# Fitting a minibinder to a basic surface on a rhamnosyl transferase

A protein surface rich in arginine and lysine poses a mixed chemical problem. These side chains end in positive charges, but their flexible stems are hydrocarbon, and a binder must repay the cost of displacing water from any polar group it covers. Our target, a rhamnosyl transferase from Paenibacillus, presents such a surface across helix and loops. The binder is an 85-residue minibinder. All structures and binding outcomes here are predicted by computation, and none comes from an experiment.

Target sequence: MIRRIVIDIRFNNMGFQKERLTQPWIEHRLALFRDLTMRSLLRQVNQNFLVLLKYDPLSHDALQKALKALDLKLPKHFRFVPVDQFDEAILEYIKGADELYIARTDSDDLLHRTYINRLHHYKHKPETWALINQHGYYWDKDNNVMAETFYASPQFYVLIYSADEFSKGKRYVVRDHGHVIKFPHEKLPGRNWVNIVHSTNSSPKKVPEPNRLHPKDIQRVLVDFM

Starting binder: QFSSDSDFFTYDEGDVLVYADPDFIAIIYFDENGADRLALLDREKNKVKIKKTKDGLDVIVKDKETGKTKTYKFKKEGDEYKYVK

Here is the predicted structure of the unmutated complex.
């Protein structure tokens, strides 16, 4: 049995902000990706995955300029794709495979270094459509405050397909991550993600006092993520 | 010969990836079966050199404290590199 894992990152293909199509905005987001999520993924014990960063085709030239400005060279298992070519890239990647996991994450968050390996070894029930990571960490990076946290249906989910059914056009309809818990699902054990706050110009919500880690425990947690 | 001196370094020669950041060095090999992480090393304790050879590529890891080295050897076959175990 051969399973392929795609890491689905919505880079700038969503939203109403015009700035998402501009080089300065994209440079800022690329730097966050390089410094956070890319590092986290390159620490993974198991490197058998394909990262697809979906981008708005209207921003193609701005994206290329931003990559050049940062001198950012992606490894071969990381690829920017225009959003309208996302499925095609997956179809290429799953040739000869039996199963497909599409694991969603953001371009500025962290994943536990064993996460991908545990997805490769996970045994889901035949009726399951999704895996949900309900437990993680919330990290206010600028103030260095971290708490253990829970979201019932966070953005950190996995959609499960047979490779054959996906190739024949089967697609789950996901309006937003909050709806994934309504699918037949299983809950993944452990705290597999760190959700990061990194805005310095707003009055961000403070991490709730309950479940806050002691400051010296924050670095101990981060060893497994970055 | 190539040596990583910057905080972030990516050397990507087809089937061989050497990545470094302030915290770690990763050596990743890609073959027909997927990707294999050959090494994950502490950046403070290790130095990596990349040497193109006549027949391929050597990734040389030196432990800074002991001076001992380990070499990951790759033989060039056409447009591909094959890891020599």
């Amino acid at each position: 049995m051969i399973r392929r894992i795609v890491i689905d990152i919505r880079f700038n293909n969503m939203g109403f902000q015009k700035e998402r199509l501009t080089q300065p905005w994209i440079e800022h987001r690329l730097a966050l990706f390089r410094d956070l999520t890319m590092r986290s993924l390159l620490r993974q014990v198991n490197q058998n995955f394909l990262v697809l960063l979906k981008y708005d085709p209207l921003s193609h030239d701005a994206l290329q300029k931003a990559l050049k400005a940062l001198d950012l060279k992606l490894p071969k298992h990381f690829r920017f794709v225009p959003v309208d070519q996302f499925d095609e890239a997956i179809l290429e990647y799953i040739k000869g495979a039996d199963e497909l996991y599409i694991a969603r994450t953001d371009s500025d968050d962290l994943l536990h270094r064993t996460y991908i390996n545990r997805l490769h070894h996970y045994k889901h029930k035949p009726e399951t459509w999704a895996l949900i990571n309900q437990h993680g960490y919330y990290w206010d990076k600028d103030n260095n405050v971290m708490a253990e946290t829970f979201y019932a249906s966070p953005q950190f989910y996995v959609l499960i397909y047979s490779a054959d059914e996906f190739s024949k056009g089967k697609r789950y309809v996901v309006r937003d991550h909050g709806h994934v818990i309504k699918f037949p699902h299983e809950k993944l054990p452990g705290r597999n993600w760190v959700n990061i706050v990194h805005s310095t110009n707003s009055s961000p919500k403070k991490v709730p006092e309950p479940n806050r880690l002691h400051p010296k425990d924050i670095q101990r947690v981060l060893v497994d993520f970055m | 010969q190539f040596s990583s001196d910057s905080d972030f370094f990516t050397y990507d020669e087809g089937d061989v990836l050497v990545y470094a950041d302030p915290d770690f060095i990763a050596i990743i090999y890609f073959d027909e079966n997927g990707a294999d992480r050959l090494a994950l090393l502490d950046r403070e304790k290790n130095k990596v050199k990349i040497k193109k050879t006549k027949d391929g590529l050597d990734v040389i890891v030196k432990d800074k404290e002991t001076g001992k080295t380990k070499t990951y050897k790759f033989k060039k076959e056409g447009d591909e590199y094959k890891y020599v175990k």

In the starting model, binder D21 and D23 form salt bridges with R39 on the target's helix, while binder Y19 and F24 rest against target L42. Along one target loop, binder L17 meets P75, D15 pairs with K76, and F30 lies against K76 and H77. Binder I28, A35 and R37 address another stretch, from target R43 to N48.

Each mutant carries two binder mutations and is compared with the incumbent, the best design so far.

## F8→M and A35→L

This mutant comes out behind in the prediction. In the incumbent, loop residue F8 only grazes target D35 and R39, while A35, on strand 4, sits against target Q47 and hydrogen-bonds through its backbone to N48. Leucine may crowd that close approach, but the mutant cannot be placed reliably, so the cause stays open.

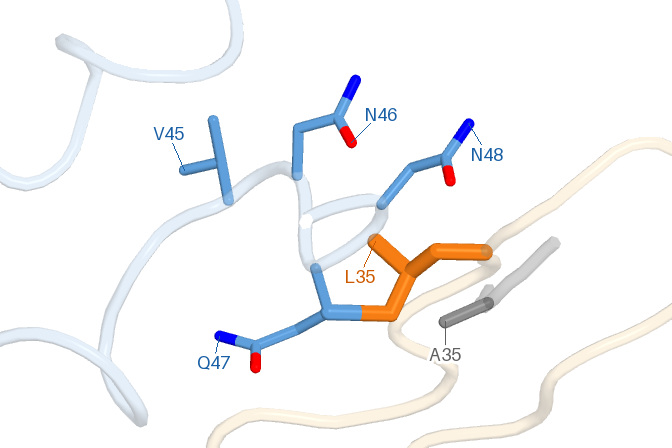
A35→L near target V45, N46, Q47 and N48, with the old side chain gray, the new one orange and target residues blue. Dashes in these pictures mark polar contacts in a single prediction; the discussion ignores those that don't recur across predictions.

## D23→Y and A35→T

Predicted affinity decreases with this pair. Tyrosine removes the loop charge that pairs with target R39, and threonine puts a branched side chain beside target Q47. Either could matter, and the modelled complex is too uncertain to tell which.

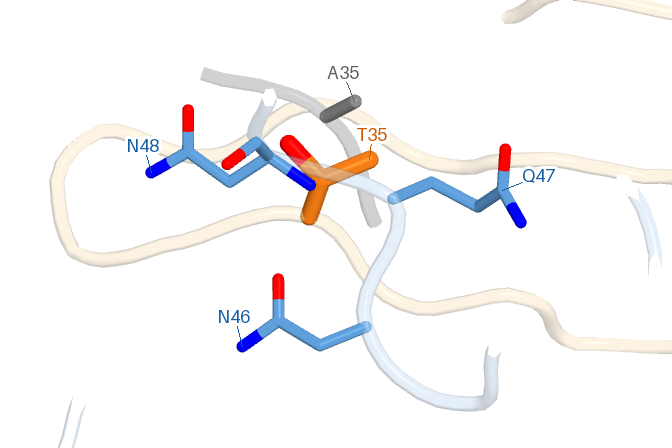
A35→T beside target N46, Q47 and N48.

## D12→Q and V61→I

These mutations come out far ahead in the prediction, and the mutant becomes the incumbent. On strand 1, D12 only skims target L74, P75 and K76. The longer, neutral Q12 lies against K76 and hydrogen-bonds to its backbone. Unlike aspartate, glutamine has a side chain that can donate a hydrogen bond as well as accept one.

Binder G14 loses its backbone bond to target K76, but T10 now touches target K73 and bonds to its backbone, and F8 settles against target D35. Position 61, on strand 6, makes no lasting target contact before or after. Q12 is thus the likelier source of the gain, although I61 could help through the fold.

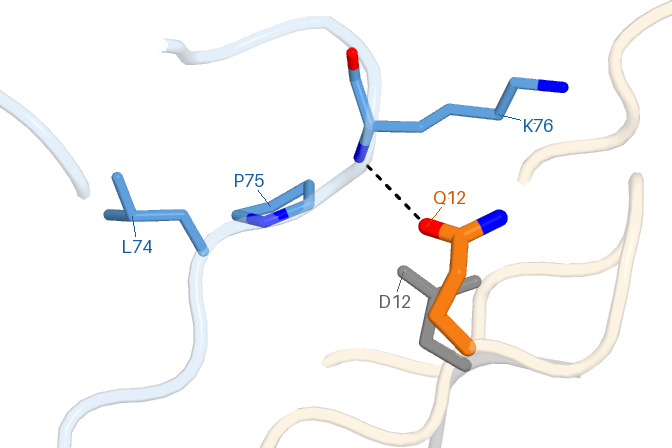
D12→Q next to target L74, P75 and K76.

## D15→N and I28→R

The pair is predicted to be severely damaging. Asparagine gives up the charge behind D15's salt bridge to target K76. On strand 3, arginine replaces a nonpolar contact with target Q47 and adds positive charge facing a basic surface. Both are plausible liabilities, though no dependable binding geometry emerges to confirm them.

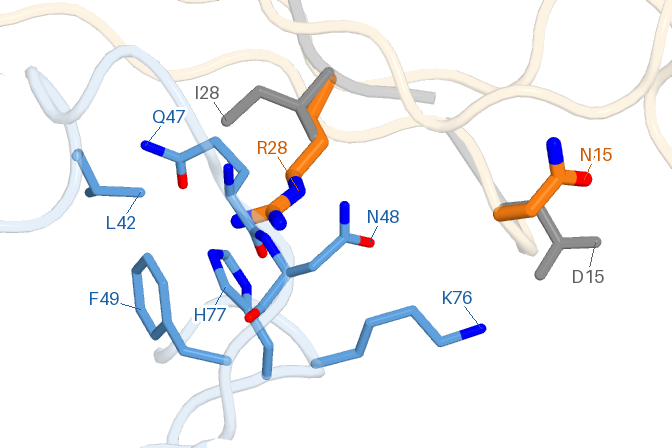
I28→R and D15→N laid onto the earlier design's pose, with target L42, Q47, N48, F49, K76 and H77.

## Q12→L and G34→Y

Predicted affinity falls sharply. Leucine's side chain cannot hydrogen-bond to the backbone of target K76. Loop residue G34 only brushes target N48, but glycine permits backbone angles that tyrosine resists. With the mutant's placement unresolved, both explanations remain inferences.

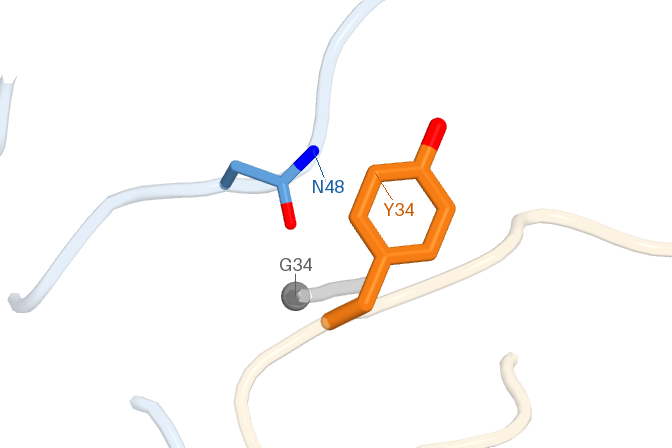
G34→Y near target N48.

## N33→H and R37→K

This combination is expected to hurt. Loop position 33 remains at the fringe of target N48. On strand 4, K37 keeps arginine's hydrogen bonds to the backbone of target R43 and Q44, and its contact with V45, but its charge sits near target R113. Repulsion may contribute, yet such similar contacts explain little of the decline.

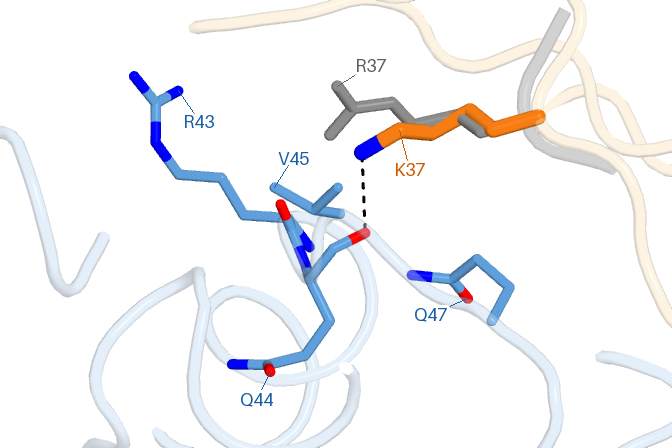
R37→K among target R43, Q44, V45 and Q47.

## A26→S and A35→R

The prediction puts this mutant far behind. Position 26, on strand 3, hardly reaches target L42 in either form. R35 spreads across target Q47, N48 and H77, but alanine's backbone bond to N48 is gone, and binder R37 loses contact with target V45. The larger residue may be displacing its strand, a reminder that touching more surface need not improve the fit.

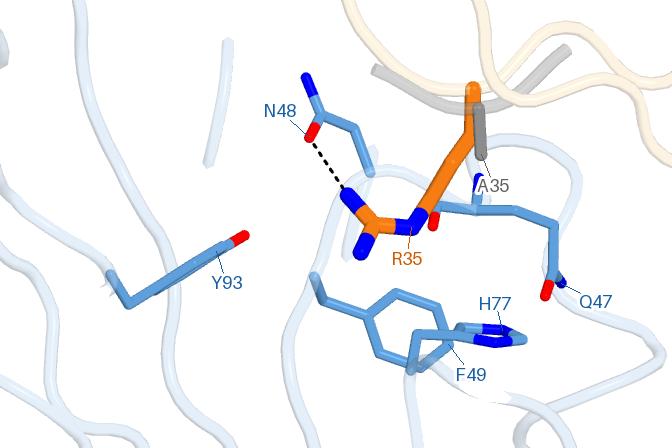
A35→R with target Q47, N48, F49, H77 and Y93.

## L17→F and F24→T

Here predicted affinity goes down. On strand 2, F17 extends leucine's contact with target P75 to L74. On strand 3, T24 keeps target R43 but loses the hydrophobic L42.

The surroundings shift too. New contacts include a salt bridge from binder D21 to target R43, while Q12 lets go of target K76 and F8 of target R39. The losses apparently outweigh the gains.

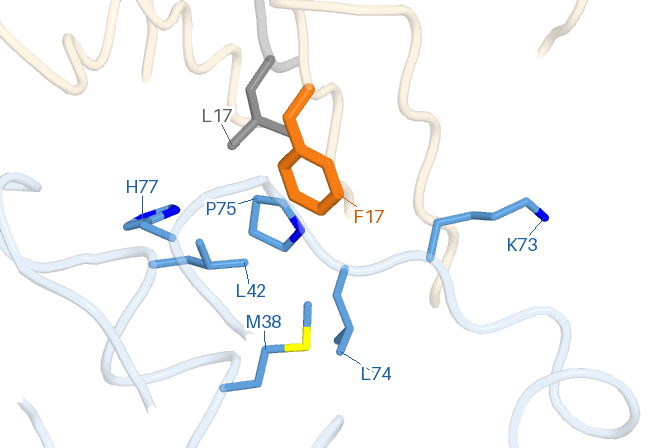
L17→F with target M38, L42, K73, L74, P75 and H77.

## D21→F and A35→K

Together these are expected to hurt badly. D21, on strand 2, both lies against target R39 and pairs with its charge; phenylalanine could do only the first. Lysine brings length and positive charge to the small position beside target Q47. The model finds no convincing arrangement, so we cannot divide the blame.

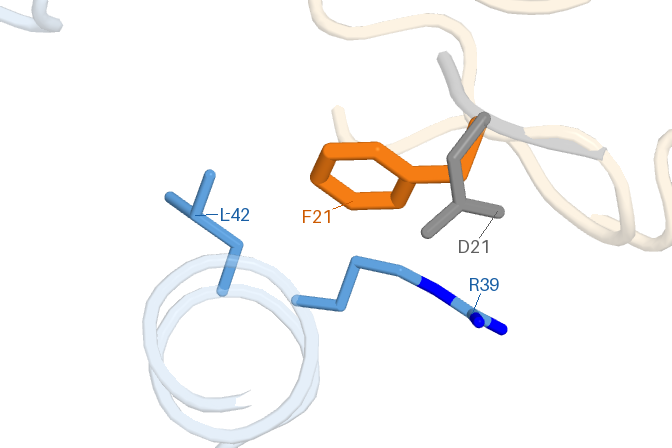
D21→F laid onto the earlier design's pose, beside target R39 and L42.

## F8→K and G14→Q

The mutant trails in the prediction. The incumbent's F8 lies across target R34, D35 and R39. Lysine forms a salt bridge with D35 but also approaches the like charge of R34, and binder T10 loses its hold on target K73. Loop position 14 stays marginal to target K76. Although binder D23 and F24 gain contact with target R39, the new ion pair seems a poor exchange for the ring.

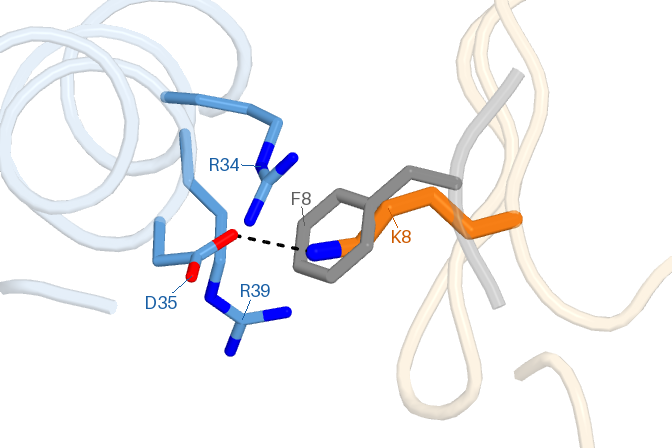
F8→K facing target R34, D35 and R39.

## F8→N and G34→S

These changes are predicted to be damaging. The small, polar N8 keeps no lasting contact with the target helix, and binder T10 loses its hydrogen bond to target K73. S34, like glycine, scarcely meets target N48. The missing ring is the more visible explanation, though serine could also strain its loop.

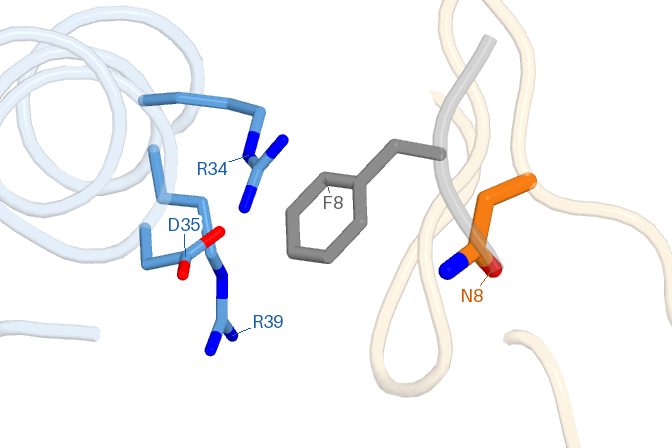
F8→N opposite target R34, D35 and R39.

## F8→L and L17→I

Predicted affinity decreases steeply. L8 retains target R34 but loses D35 and R39, while I17 still meets target P75. Binder Q12 also reaches P75, but T10 comes away from target K73, and binder R37 nears the positive target R113. Hydrophobicity alone seems insufficient at position 8, although isoleucine's different branching may share responsibility.

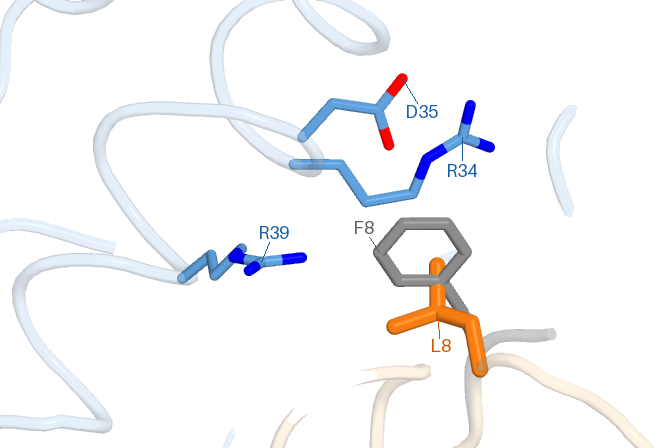
F8→L alongside target R34, D35 and R39.

## F8→Y and D36→S

This pair is predicted to be advantageous, and the mutant takes over as incumbent. Y8 preserves the ring's contacts with target R34, D35 and R39 and adds a hydrogen bond to D35. An aromatic face suits arginine side chains, and a hydroxyl suits a carboxylate. Position 36, on strand 4, has no persistent target contact either way, so tyrosine offers the clearer explanation, though it is never tested alone.

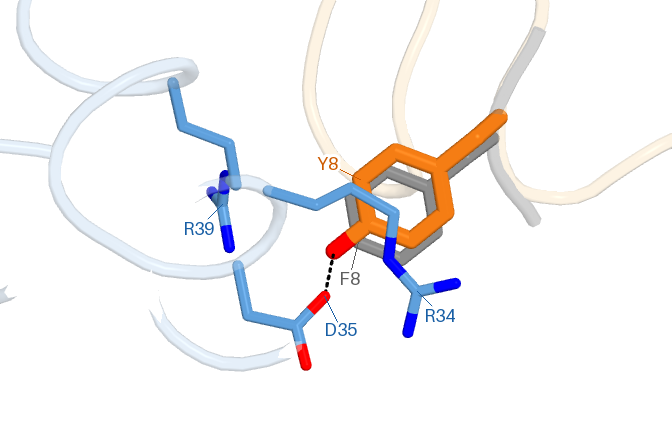
F8→Y with target R34, D35 and R39.

## L17→K and G34→F

The mutant falls well behind in the prediction. Lysine puts a charge where leucine covers the nonpolar ring of target P75, close to target K76. Phenylalanine replaces the flexible glycine near target N48. Either might disrupt the fit, but the resulting complex is too uncertain to interpret.

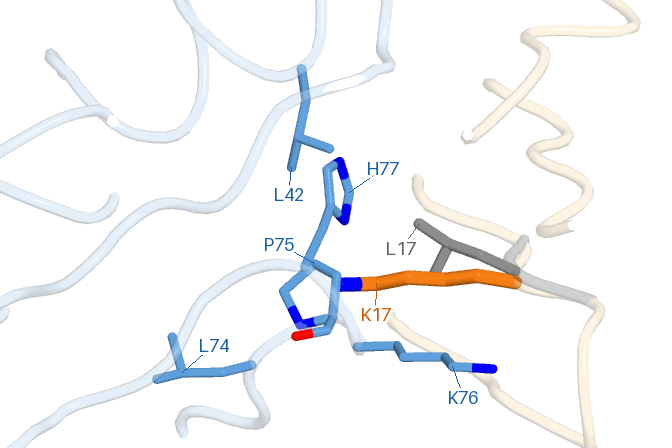
L17→K laid onto the earlier design's pose, with target L42, L74, P75, K76 and H77.

## A35→D and R37→K

A large loss of affinity is predicted, and no trustworthy placement is found. Aspartate brings a charge against target Q47 that may be costly to strip of water. Lysine replaces the arginine that bonds to the backbone of target R43 and Q44. Since K37 kept those bonds in an earlier mutant, binder D35 is the stronger suspect.

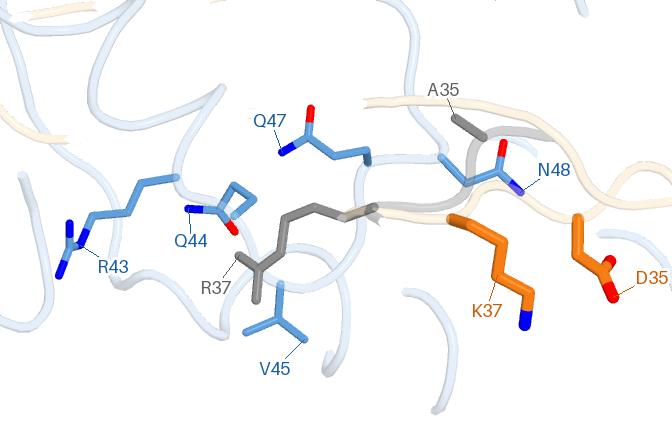
R37→K and A35→D laid onto the earlier design's pose, near target R43, Q44, V45, Q47 and N48.

## Q12→W and D23→W

These substitutions are expected to do substantial harm. One bulky ring replaces the glutamine bonded to target K76, and the other removes a salt bridge to target R39. Lost polar pairing and crowding are both possible causes, but the model cannot settle where this mutant sits.

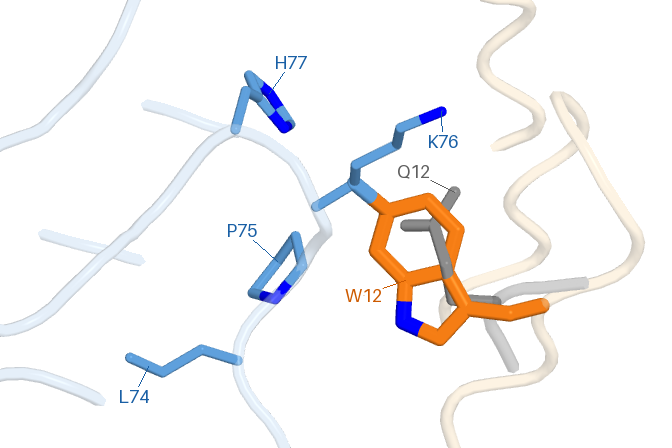
Q12→W near target L74, P75, K76 and H77.

## The final design

The best design carries D12→Q, V61→I, F8→Y and D36→S. It comes out far ahead of the start in the prediction, and its interface is modelled with confidence.

Final binder: QFSSDSDYFTYQEGDVLVYADPDFIAIIYFDENGASRLALLDREKNKVKIKKTKDGLDVIIKDKETGKTKTYKFKKEGDEYKYVK

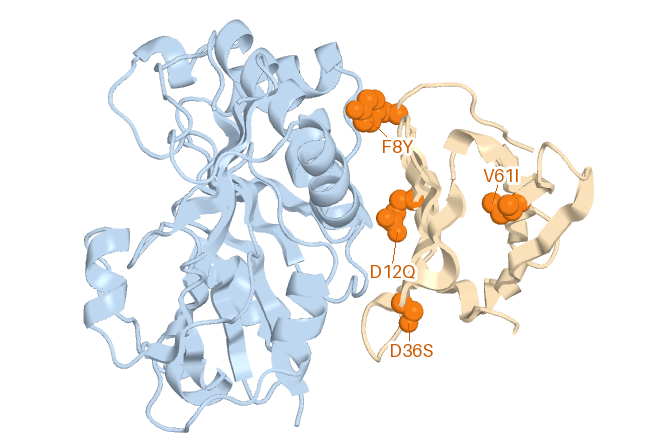
The whole final complex, with the target pale blue, the binder pale orange and side chains that differ from the start as orange spheres.

## What this target wants from a binder

Because mutations come in pairs, preferences at individual positions are inferred. Along the target helix, the predictions favor an aromatic ring at binder position 8, ideally tyrosine, spanning target R34, D35 and R39. They also favor keeping binder D21 and D23 acidic opposite R39, with the rings of Y19 and F24 over target L42.

At the target's K73 to H77 loop, the favored binder uses T10 and Q12 for hydrogen bonds to the backbone, D15 for the charge of K76, and L17 and F30 for nonpolar contact. Around target R43 to N48, it keeps a nonpolar I28, a small A35, a flexible G34, and R37 bonded to the target backbone, despite the nearby target R113.

The predictions argue against enlarging binder position 35, trading the interface aspartates for neutral residues, replacing Q12 with a hydrophobe, or adding positive charge at positions 8, 17 or 28. They favor side chains that fit closely and give the target's polar groups a partner.